The target is the ubiquinol-cytochrome c reductase iron-sulfur subunit from Pseudomonadota.

Target sequence: MSVDQKMDCGRRRLLLATSAAGGALGVAAAVPFVASLTPSERAKAAGAPVEADISKLAPGEMMTVEWRGKPVWILHRTPEMLESLKKTDDRVSDPKSEKPMQPGYAQNEGRSIKPEYLVVVGICTHLGCSPSEKFKTGAESGMGADWPGGFLCPCHGSTFDLAGRVYKSKPAPTNLEVPPHKYLTDATLIIGEDGAA

Starting nanobody, numbered sequentially along the chain: EVQLVESGGGVVQPGGSLRLSCAASGFTSSSGSMYWYRQAAGIERELIASISDSGGAYYVDSVKGRFTISRDNSENTMYLQMNSLRAEDTGLYYCARIGFESRTRGFVTAYWGQGTLVTVSS

A model of the two together, with the target as the first chain:
Amino acid sequence: MSVDQKMDCGRRRLLLATSAAGGALGVAAAVPFVASLTPSERAKAAGAPVEADISKLAPGEMMTVEWRGKPVWILHRTPEMLESLKKTDDRVSDPKSEKPMQPGYAQNEGRSIKPEYLVVVGICTHLGCSPSEKFKTGAESGMGADWPGGFLCPCHGSTFDLAGRVYKSKPAPTNLEVPPHKYLTDATLIIGEDGAA
Amino acid sequence: EVQLVESGGGVVQPGGSLRLSCAASGFTSSSGSMYWYRQAAGIERELIASISDSGGAYYVDSVKGRFTISRDNSENTMYLQMNSLRAEDTGLYYCARIGFESRTRGFVTAYWGQGTLVTVSS
């Protein structure tokens, strides 16, 4: 015969009732919050792979999705943006992406599966600040007359080109991360999963 | 060899219509976005429309509602239907597409057609 069956009913019932009331209040407070999230938003909060619909992503436009609590950028690069990579190839510290900041299928000069869509984690590789878009070129960019477009981390001044490749002599030690990703269709990406597993 | 060939340009009165074509050949894949650019005299060429391989279209505000982009993936051809043409639509119209250079493996470049002239004159 266990003590559990003959336990002090007053004290055990009070502890169970207090725990149940606390649990019920916690669940009741959490339910409206969780219910307000869409299925996609709940999946993002849990770190699951994220679907991104790129069918409306205009040339030169960037969209952001959240994956593992991190911003992931998807940039629709124009022909001119892609041509700019030739201009930056000798200005960046790891032009062939030899450091493993991308899956093997994105180890190319465009750092992409489809050249027109760059998919990168929008977190500077120095200390984790979020870089700003600097897509205007030349003097109008505020980055100098020979700026061909890219990203600027405002925290310590690291710059990245339009493949997320870090410029020489900048505090960031590596290119921006390309996350695991795949295309389900011509218009739909999955972030956080690829065909390898 | 990669080629983009535009056709369909000409002289038209304001309010008229033209249909441009861009035939692509020599690419290793028929997939990928295709682009129409316009260059007026003395101005840098500007993107005016694009279409994805799934048919998603984009237009700049100045042509939205007047121009319609489409593509035929079986013929590897893109079209631009231009209606309600205005004098400011005058210029050279280029098509563009992105591709890898075959020799440099993974090196990304853009390919451009030679352009087709559209003149809108009253």

All structures and binding outcomes here are computational predictions, and none has been measured.

## Mutant 1: position 53

With arginine in place of Asp53 in CDR2, the binder's predicted affinity is maintained. Aspartate sits near the target's like-charged Glu116 and Asp186, whereas arginine forms a salt bridge with Asp186. The better charge match brings no clear benefit, and the starting design remains the template for the next swap.

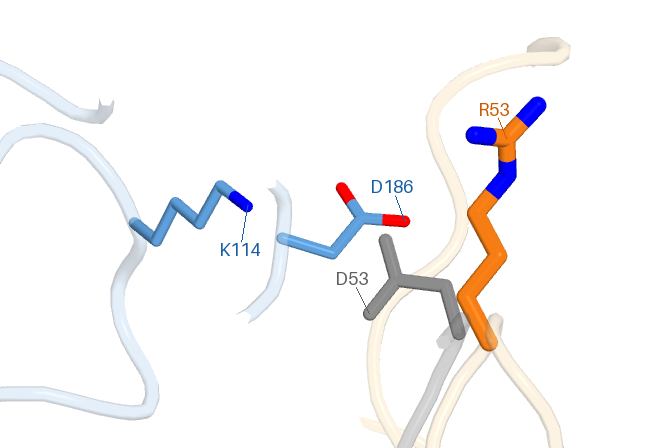
Arginine (orange) in place of binder Asp53 (gray), with target Lys114 and Asp186 in blue. Only one of the repeated predictions is pictured each time, with dashes for its possible hydrogen bonds; only those that persist from model to model count as bonds in the text.

## Mutant 2: position 50

In the mutant with methionine in place of Ser50 in CDR2, the modelled hold on the target is far weaker. Serine only grazes target Pro59, while methionine presses against both Pro59 and His76. The longer side chain probably crowds this space, and the swap is dropped.

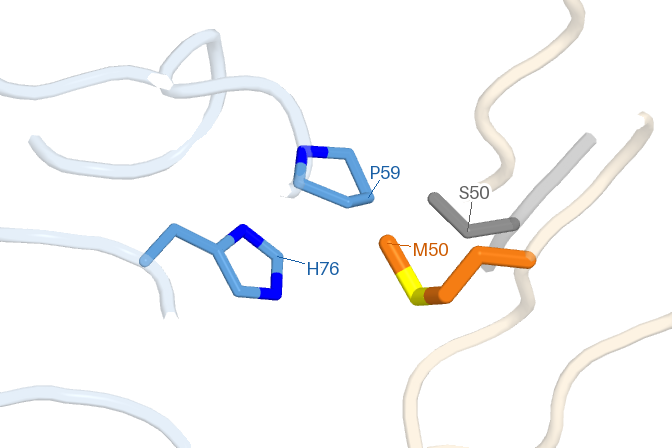
Methionine in place of binder Ser50, with target Pro59 and His76.

## Mutant 3: position 33

With glutamate in place of Ser33 in CDR1, predicted binding is about the same as for the template, which is retained. The backbone hydrogen bond to target Glu116 persists, although two negative charges now lie close together. Glutamate gains a hydrogen bond to target His76 while binder Tyr35 loses its contacts with His76 and Pro59, so gains and losses may cancel.

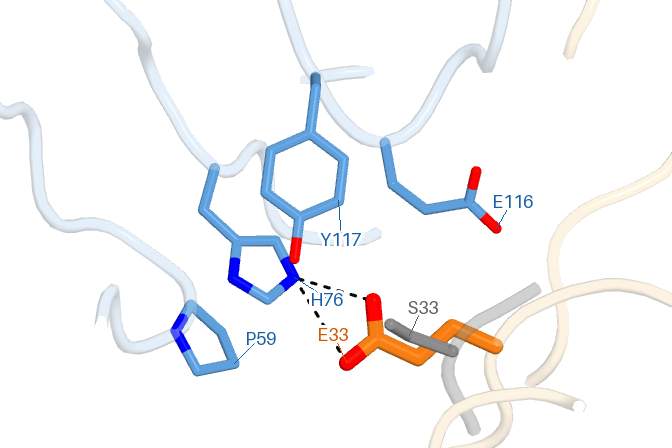
Glutamate in place of binder Ser33, with target Pro59, His76, Glu116 and Tyr117.

## Mutant 4: position 98

Leucine in place of Ile98 in CDR3 sharply reduces predicted binding and is discarded. Isoleucine nestles among target Pro79, Leu82, Pro115 and Glu116. The mutant cannot be placed reliably on the target, which suggests that this largely nonpolar patch depends on side-chain shape as well as hydrophobicity.

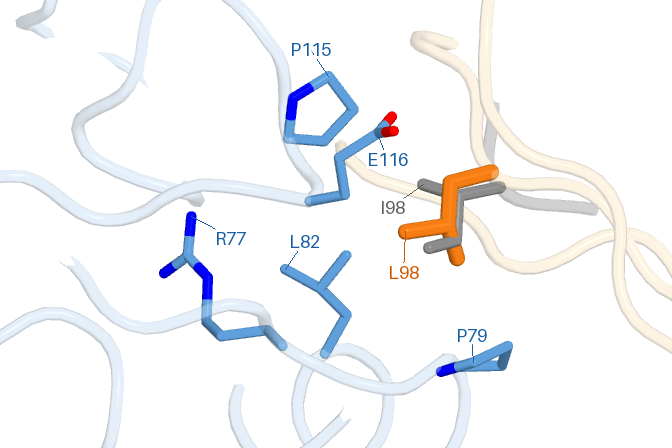
Leucine in place of binder Ile98, with target Pro79, Leu82, Pro115 and Glu116.

## Mutant 5: position 58

Relative to the template, glycine in place of Tyr58 in CDR2 greatly weakens the computed association. The tyrosine lies against target Ala58 and Pro59, whereas glycine makes no lasting contact. Uncovering this nonpolar surface is the likely cost, and tyrosine stays.

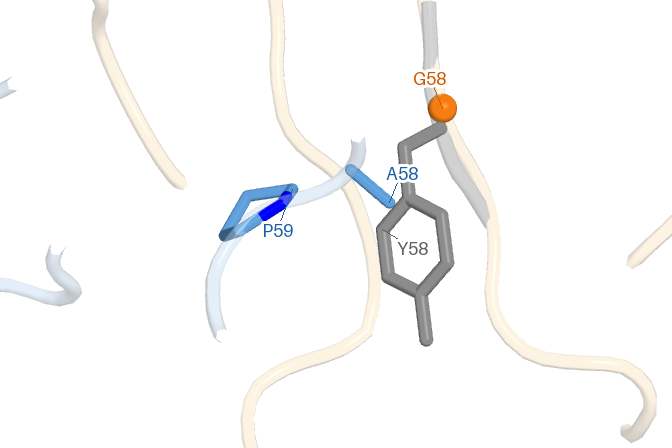
Glycine in place of binder Tyr58, with target Ala58 and Pro59.

## Mutant 6: position 53

With serine in place of Asp53, predicted affinity increases. Serine still rests against target Asp186 and now forms a hydrogen bond to it. The gain plausibly comes from setting a neutral donor, instead of another negative charge, near target Glu116 and Asp186. This mutant becomes the template.

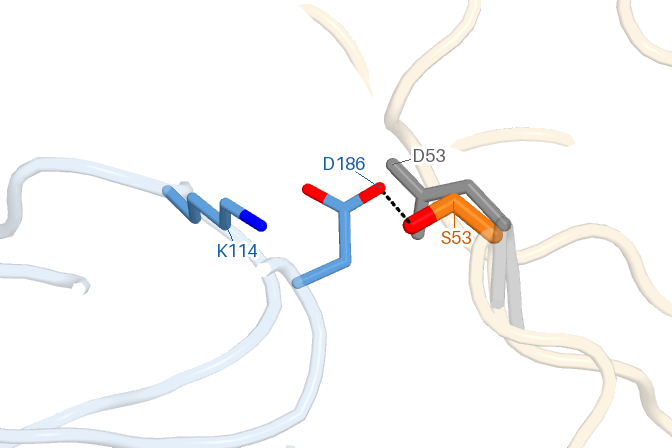
Serine in place of binder Asp53, with target Lys114 and Asp186.

## Mutant 7: position 53

In the mutant with asparagine in place of Ser53, the modelled hold is essentially unchanged. Asparagine, another neutral donor, reproduces both the packing and the hydrogen bond with target Asp186. The template keeps serine.

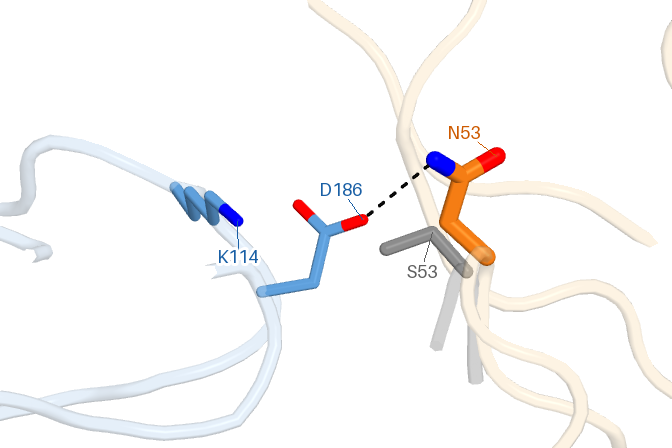
Asparagine in place of binder Ser53, with target Lys114 and Asp186.

## Mutant 8: position 108

With tyrosine in place of Val108 in CDR3, predicted binding is weaker than for the template. Valine touches target Leu82 and Pro115, and its backbone hydrogen-bonds to Glu109. Tyrosine keeps Pro115 and reaches target Gly110 but gives up the other two contacts, perhaps because its ring displaces the loop. Valine is retained.

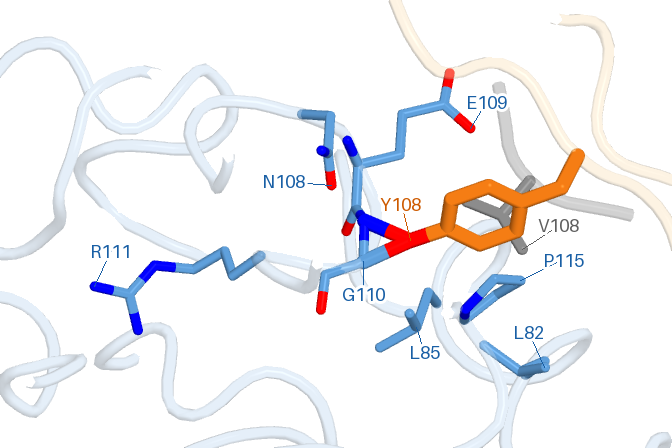
Tyrosine in place of binder Val108, with target Leu82, Glu109, Gly110 and Pro115.

## Mutant 9: position 33

Phenylalanine in place of Ser33 leaves computed binding much as it was and is not adopted. The side-chain hydrogen bond to target Glu116 disappears, while the backbone one survives. New ring contacts with target His76, Glu116 and Tyr117 may make up the difference.

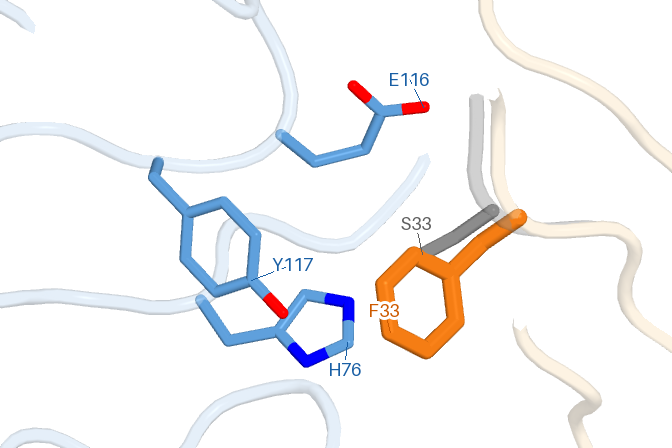
Phenylalanine in place of binder Ser33, with target His76, Glu116 and Tyr117.

## Mutant 10: position 35

Relative to the template, alanine in place of Tyr35 in CDR1 greatly weakens the predicted association. Tyrosine contacts target Pro59 and Pro79 and hydrogen-bonds to His76, roles that a methyl group is unlikely to fill. The mutant yields no dependable bound arrangement and is set aside.

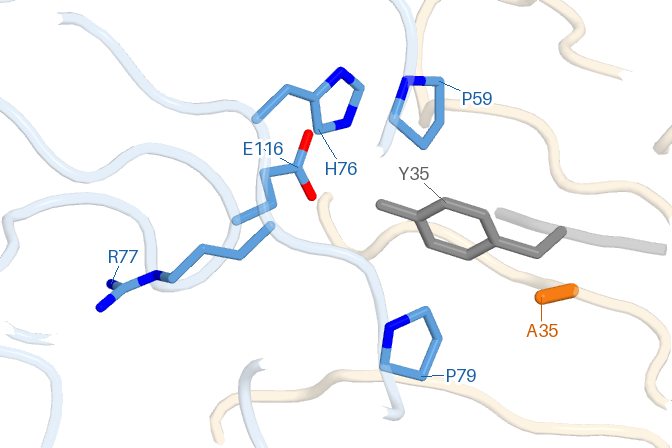
Alanine in place of binder Tyr35, with target Pro59, His76 and Pro79.

## Mutant 11: position 101

With arginine in place of Glu101 in CDR3, predicted affinity increases. Glutamate pairs with target Lys86 in the starting design but has no stable contact in the current template. Arginine lies near the like-charged Lys86, which does not explain the gain. The benefit may be indirect, since a backbone-to-backbone hydrogen bond appears between binder Gly106 and target Glu109. The swap joins Ser53 in the template.

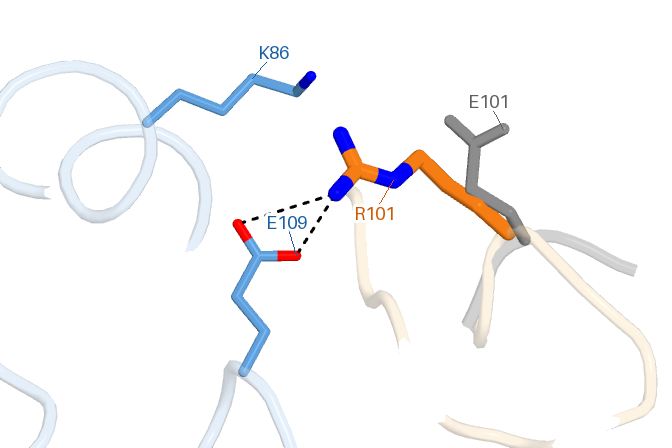
Arginine in place of binder Glu101, with target Lys86 and Glu109.

## Mutant 12: position 110

In the mutant with isoleucine in place of Ala110 in CDR3, the modelled hold is much weaker. Both residues meet target Pro79 and Glu83, but with isoleucine, binder Ile98 loses its packing against target Glu116 and binder Trp112 loses target Pro79. Despite small contact gains elsewhere, the added bulk appears to disturb a close fit, so alanine stays.

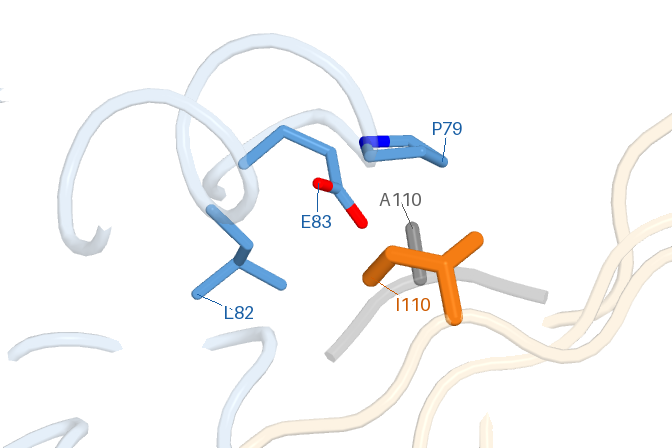
Isoleucine in place of binder Ala110, with target Pro79, Leu82 and Glu83.

## Mutant 13: position 32

With lysine in place of Gly32 in CDR1, predicted binding roughly matches that of the template, which stands. Glycine only brushes target Glu116, whereas lysine forms a salt bridge with target Asp186. Binder Ser33 loses its backbone hydrogen bond to Glu116 and binder Ser53 its hydrogen bond to Asp186, possibly offsetting the new contacts.

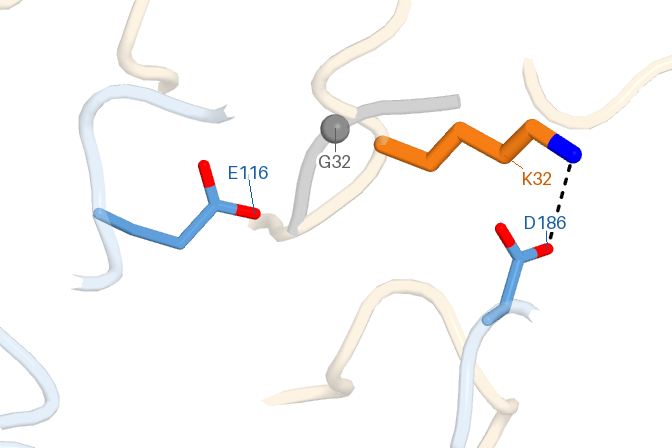
Lysine in place of binder Gly32, with target Glu116 and Asp186.

## Mutant 14: position 54

Tyrosine in place of Ser54 in CDR2 reduces predicted binding and is not kept. Serine scarcely reaches target Asp186. Tyrosine hydrogen-bonds to the target backbone at Ile54 and Ser55 and lies against Ser55, Asp186 and Ala187. These added contacts do not account for the decline.

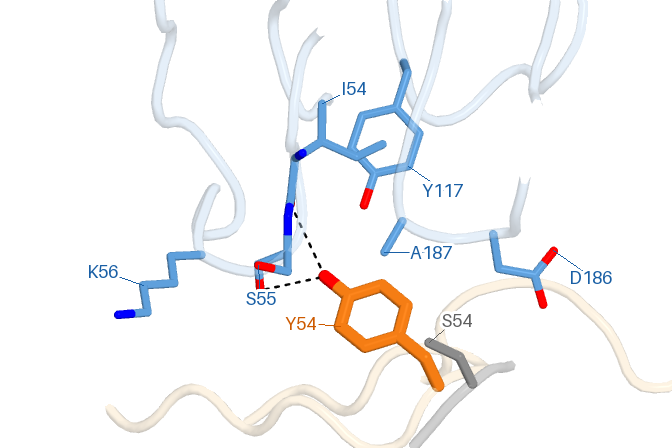
Tyrosine in place of binder Ser54, with target Ile54, Ser55, Asp186 and Ala187.

## Mutant 15: position 53

Relative to the template, tyrosine in place of Ser53 does not appreciably alter the computed association. A backbone hydrogen bond to target Asp186 replaces the one from serine's side chain, and binder Ser54 also bonds to Asp186. The loop seems able to engage this acid in more than one way, and serine is retained.

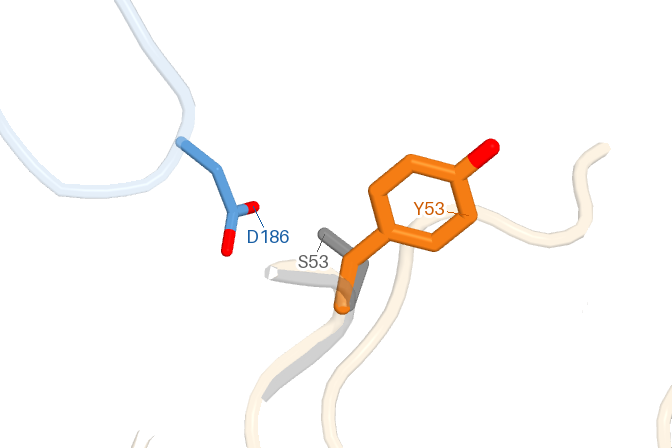
Tyrosine in place of binder Ser53, with target Asp186.

## Mutant 16: position 33

With lysine in place of Ser33, predicted affinity decreases steeply, and the swap is rejected. Lysine contacts target His76, Glu116 and Tyr117 much as the tolerated phenylalanine does, and forms no salt bridge. Hydrogen bonding to target Asp186 shifts from binder Ser53 to Ser52 and Ser54. Size alone is an unlikely cause, but burying an unpaired positive charge could be costly.

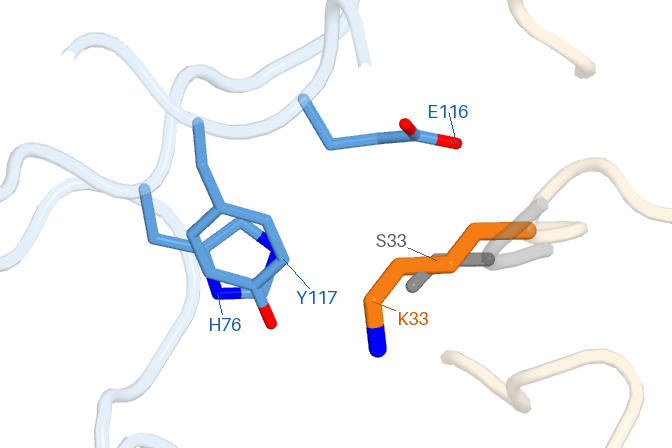
Lysine in place of binder Ser33, with target His76, Glu116 and Tyr117.

## Mutant 17: position 106

In the mutant with tyrosine in place of Gly106 in CDR3, the modelled hold is stronger. Tyrosine preserves the backbone hydrogen bond with target Glu109 and adds packing along Gln107, Asn108 and Glu109. Binder Phe100 now reaches target Ile113, and binder Val108 gains contacts with target Lys86 and Gly110. The ring probably covers unused surface and helps seat the loop. This mutant becomes the template.

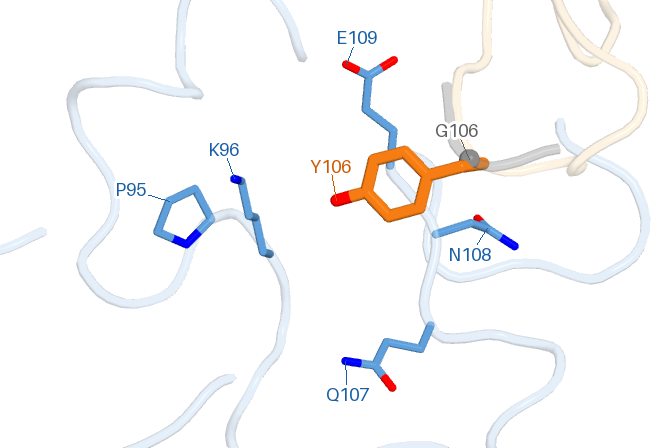
Tyrosine in place of binder Gly106, with target Gln107, Asn108 and Glu109.

## Mutant 18: position 108

With tyrosine in place of Val108, now alongside Arg101 and Tyr106, predicted binding is weaker than for the template. Tyrosine keeps valine's packing partners and hydrogen-bonds to the backbone of target Leu82, but the bond to target Lys86 is lost. Although contacts with target Glu109 grow, binder Ile98 loses target Glu116, and binder Phe100 loses target Asn108 and Ile113. The large ring again seems to unsettle CDR3, and valine stays.

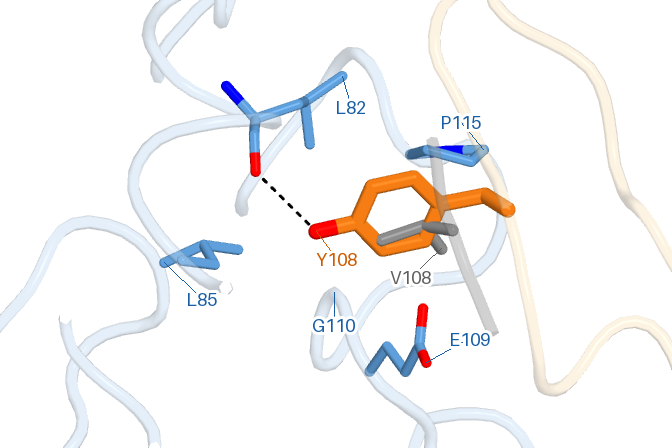
Tyrosine in place of binder Val108, with target Leu82, Leu85, Glu109, Gly110 and Pro115.

## What the predictions favor

The best design in the series is mutant 17, which carries serine in place of Asp53, arginine in place of Glu101 and tyrosine in place of Gly106. Its predicted binding is far stronger than that of the starting design, and its interface is modelled with confidence.

Final sequence: EVQLVESGGGVVQPGGSLRLSCAASGFTSSSGSMYWYRQAAGIERELIASISSSGGAYYVDSVKGRFTISRDNSENTMYLQMNSLRAEDTGLYYCARIGFRSRTRYFVTAYWGQGTLVTVSS

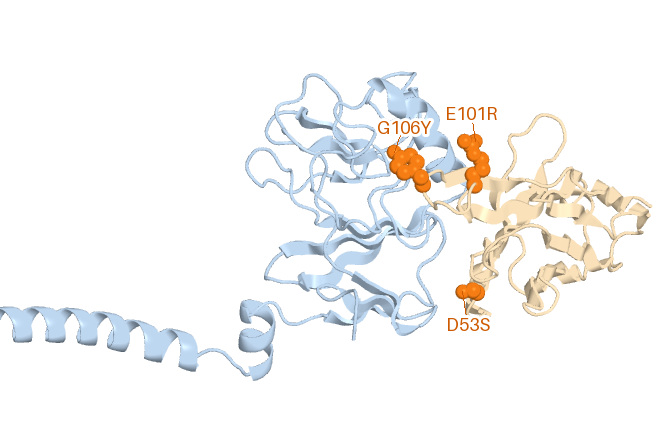
The whole final complex, with the target in pale blue, the binder in pale orange and the side chains that differ from the start as orange spheres.

The predictions favor a close nonpolar fit around target Pro59, Pro79 and Pro115. On the binder, this means tyrosines at 35 and 58, isoleucine rather than leucine at 98, and compact side chains at Ser50, Val108 and Ala110. Framework Tyr37 and Trp112, which are not varied here, add packing on target Pro79 and hydrogen bonds to Glu80 and Glu83, respectively.

Around this core, the models prefer an uncharged hydrogen-bonding residue at binder position 53, facing target Asp186, and a tyrosine at 106, lying along target Gln107 to Glu109. They also prefer arginine to glutamate at binder position 101, for less certain reasons. They disfavor stripping the rings from binder positions 35 and 58, adding bulk at 50, 54, 108 or 110, and placing lysine at 33. An extra salt bridge to target Asp186 is not enough to improve predicted binding.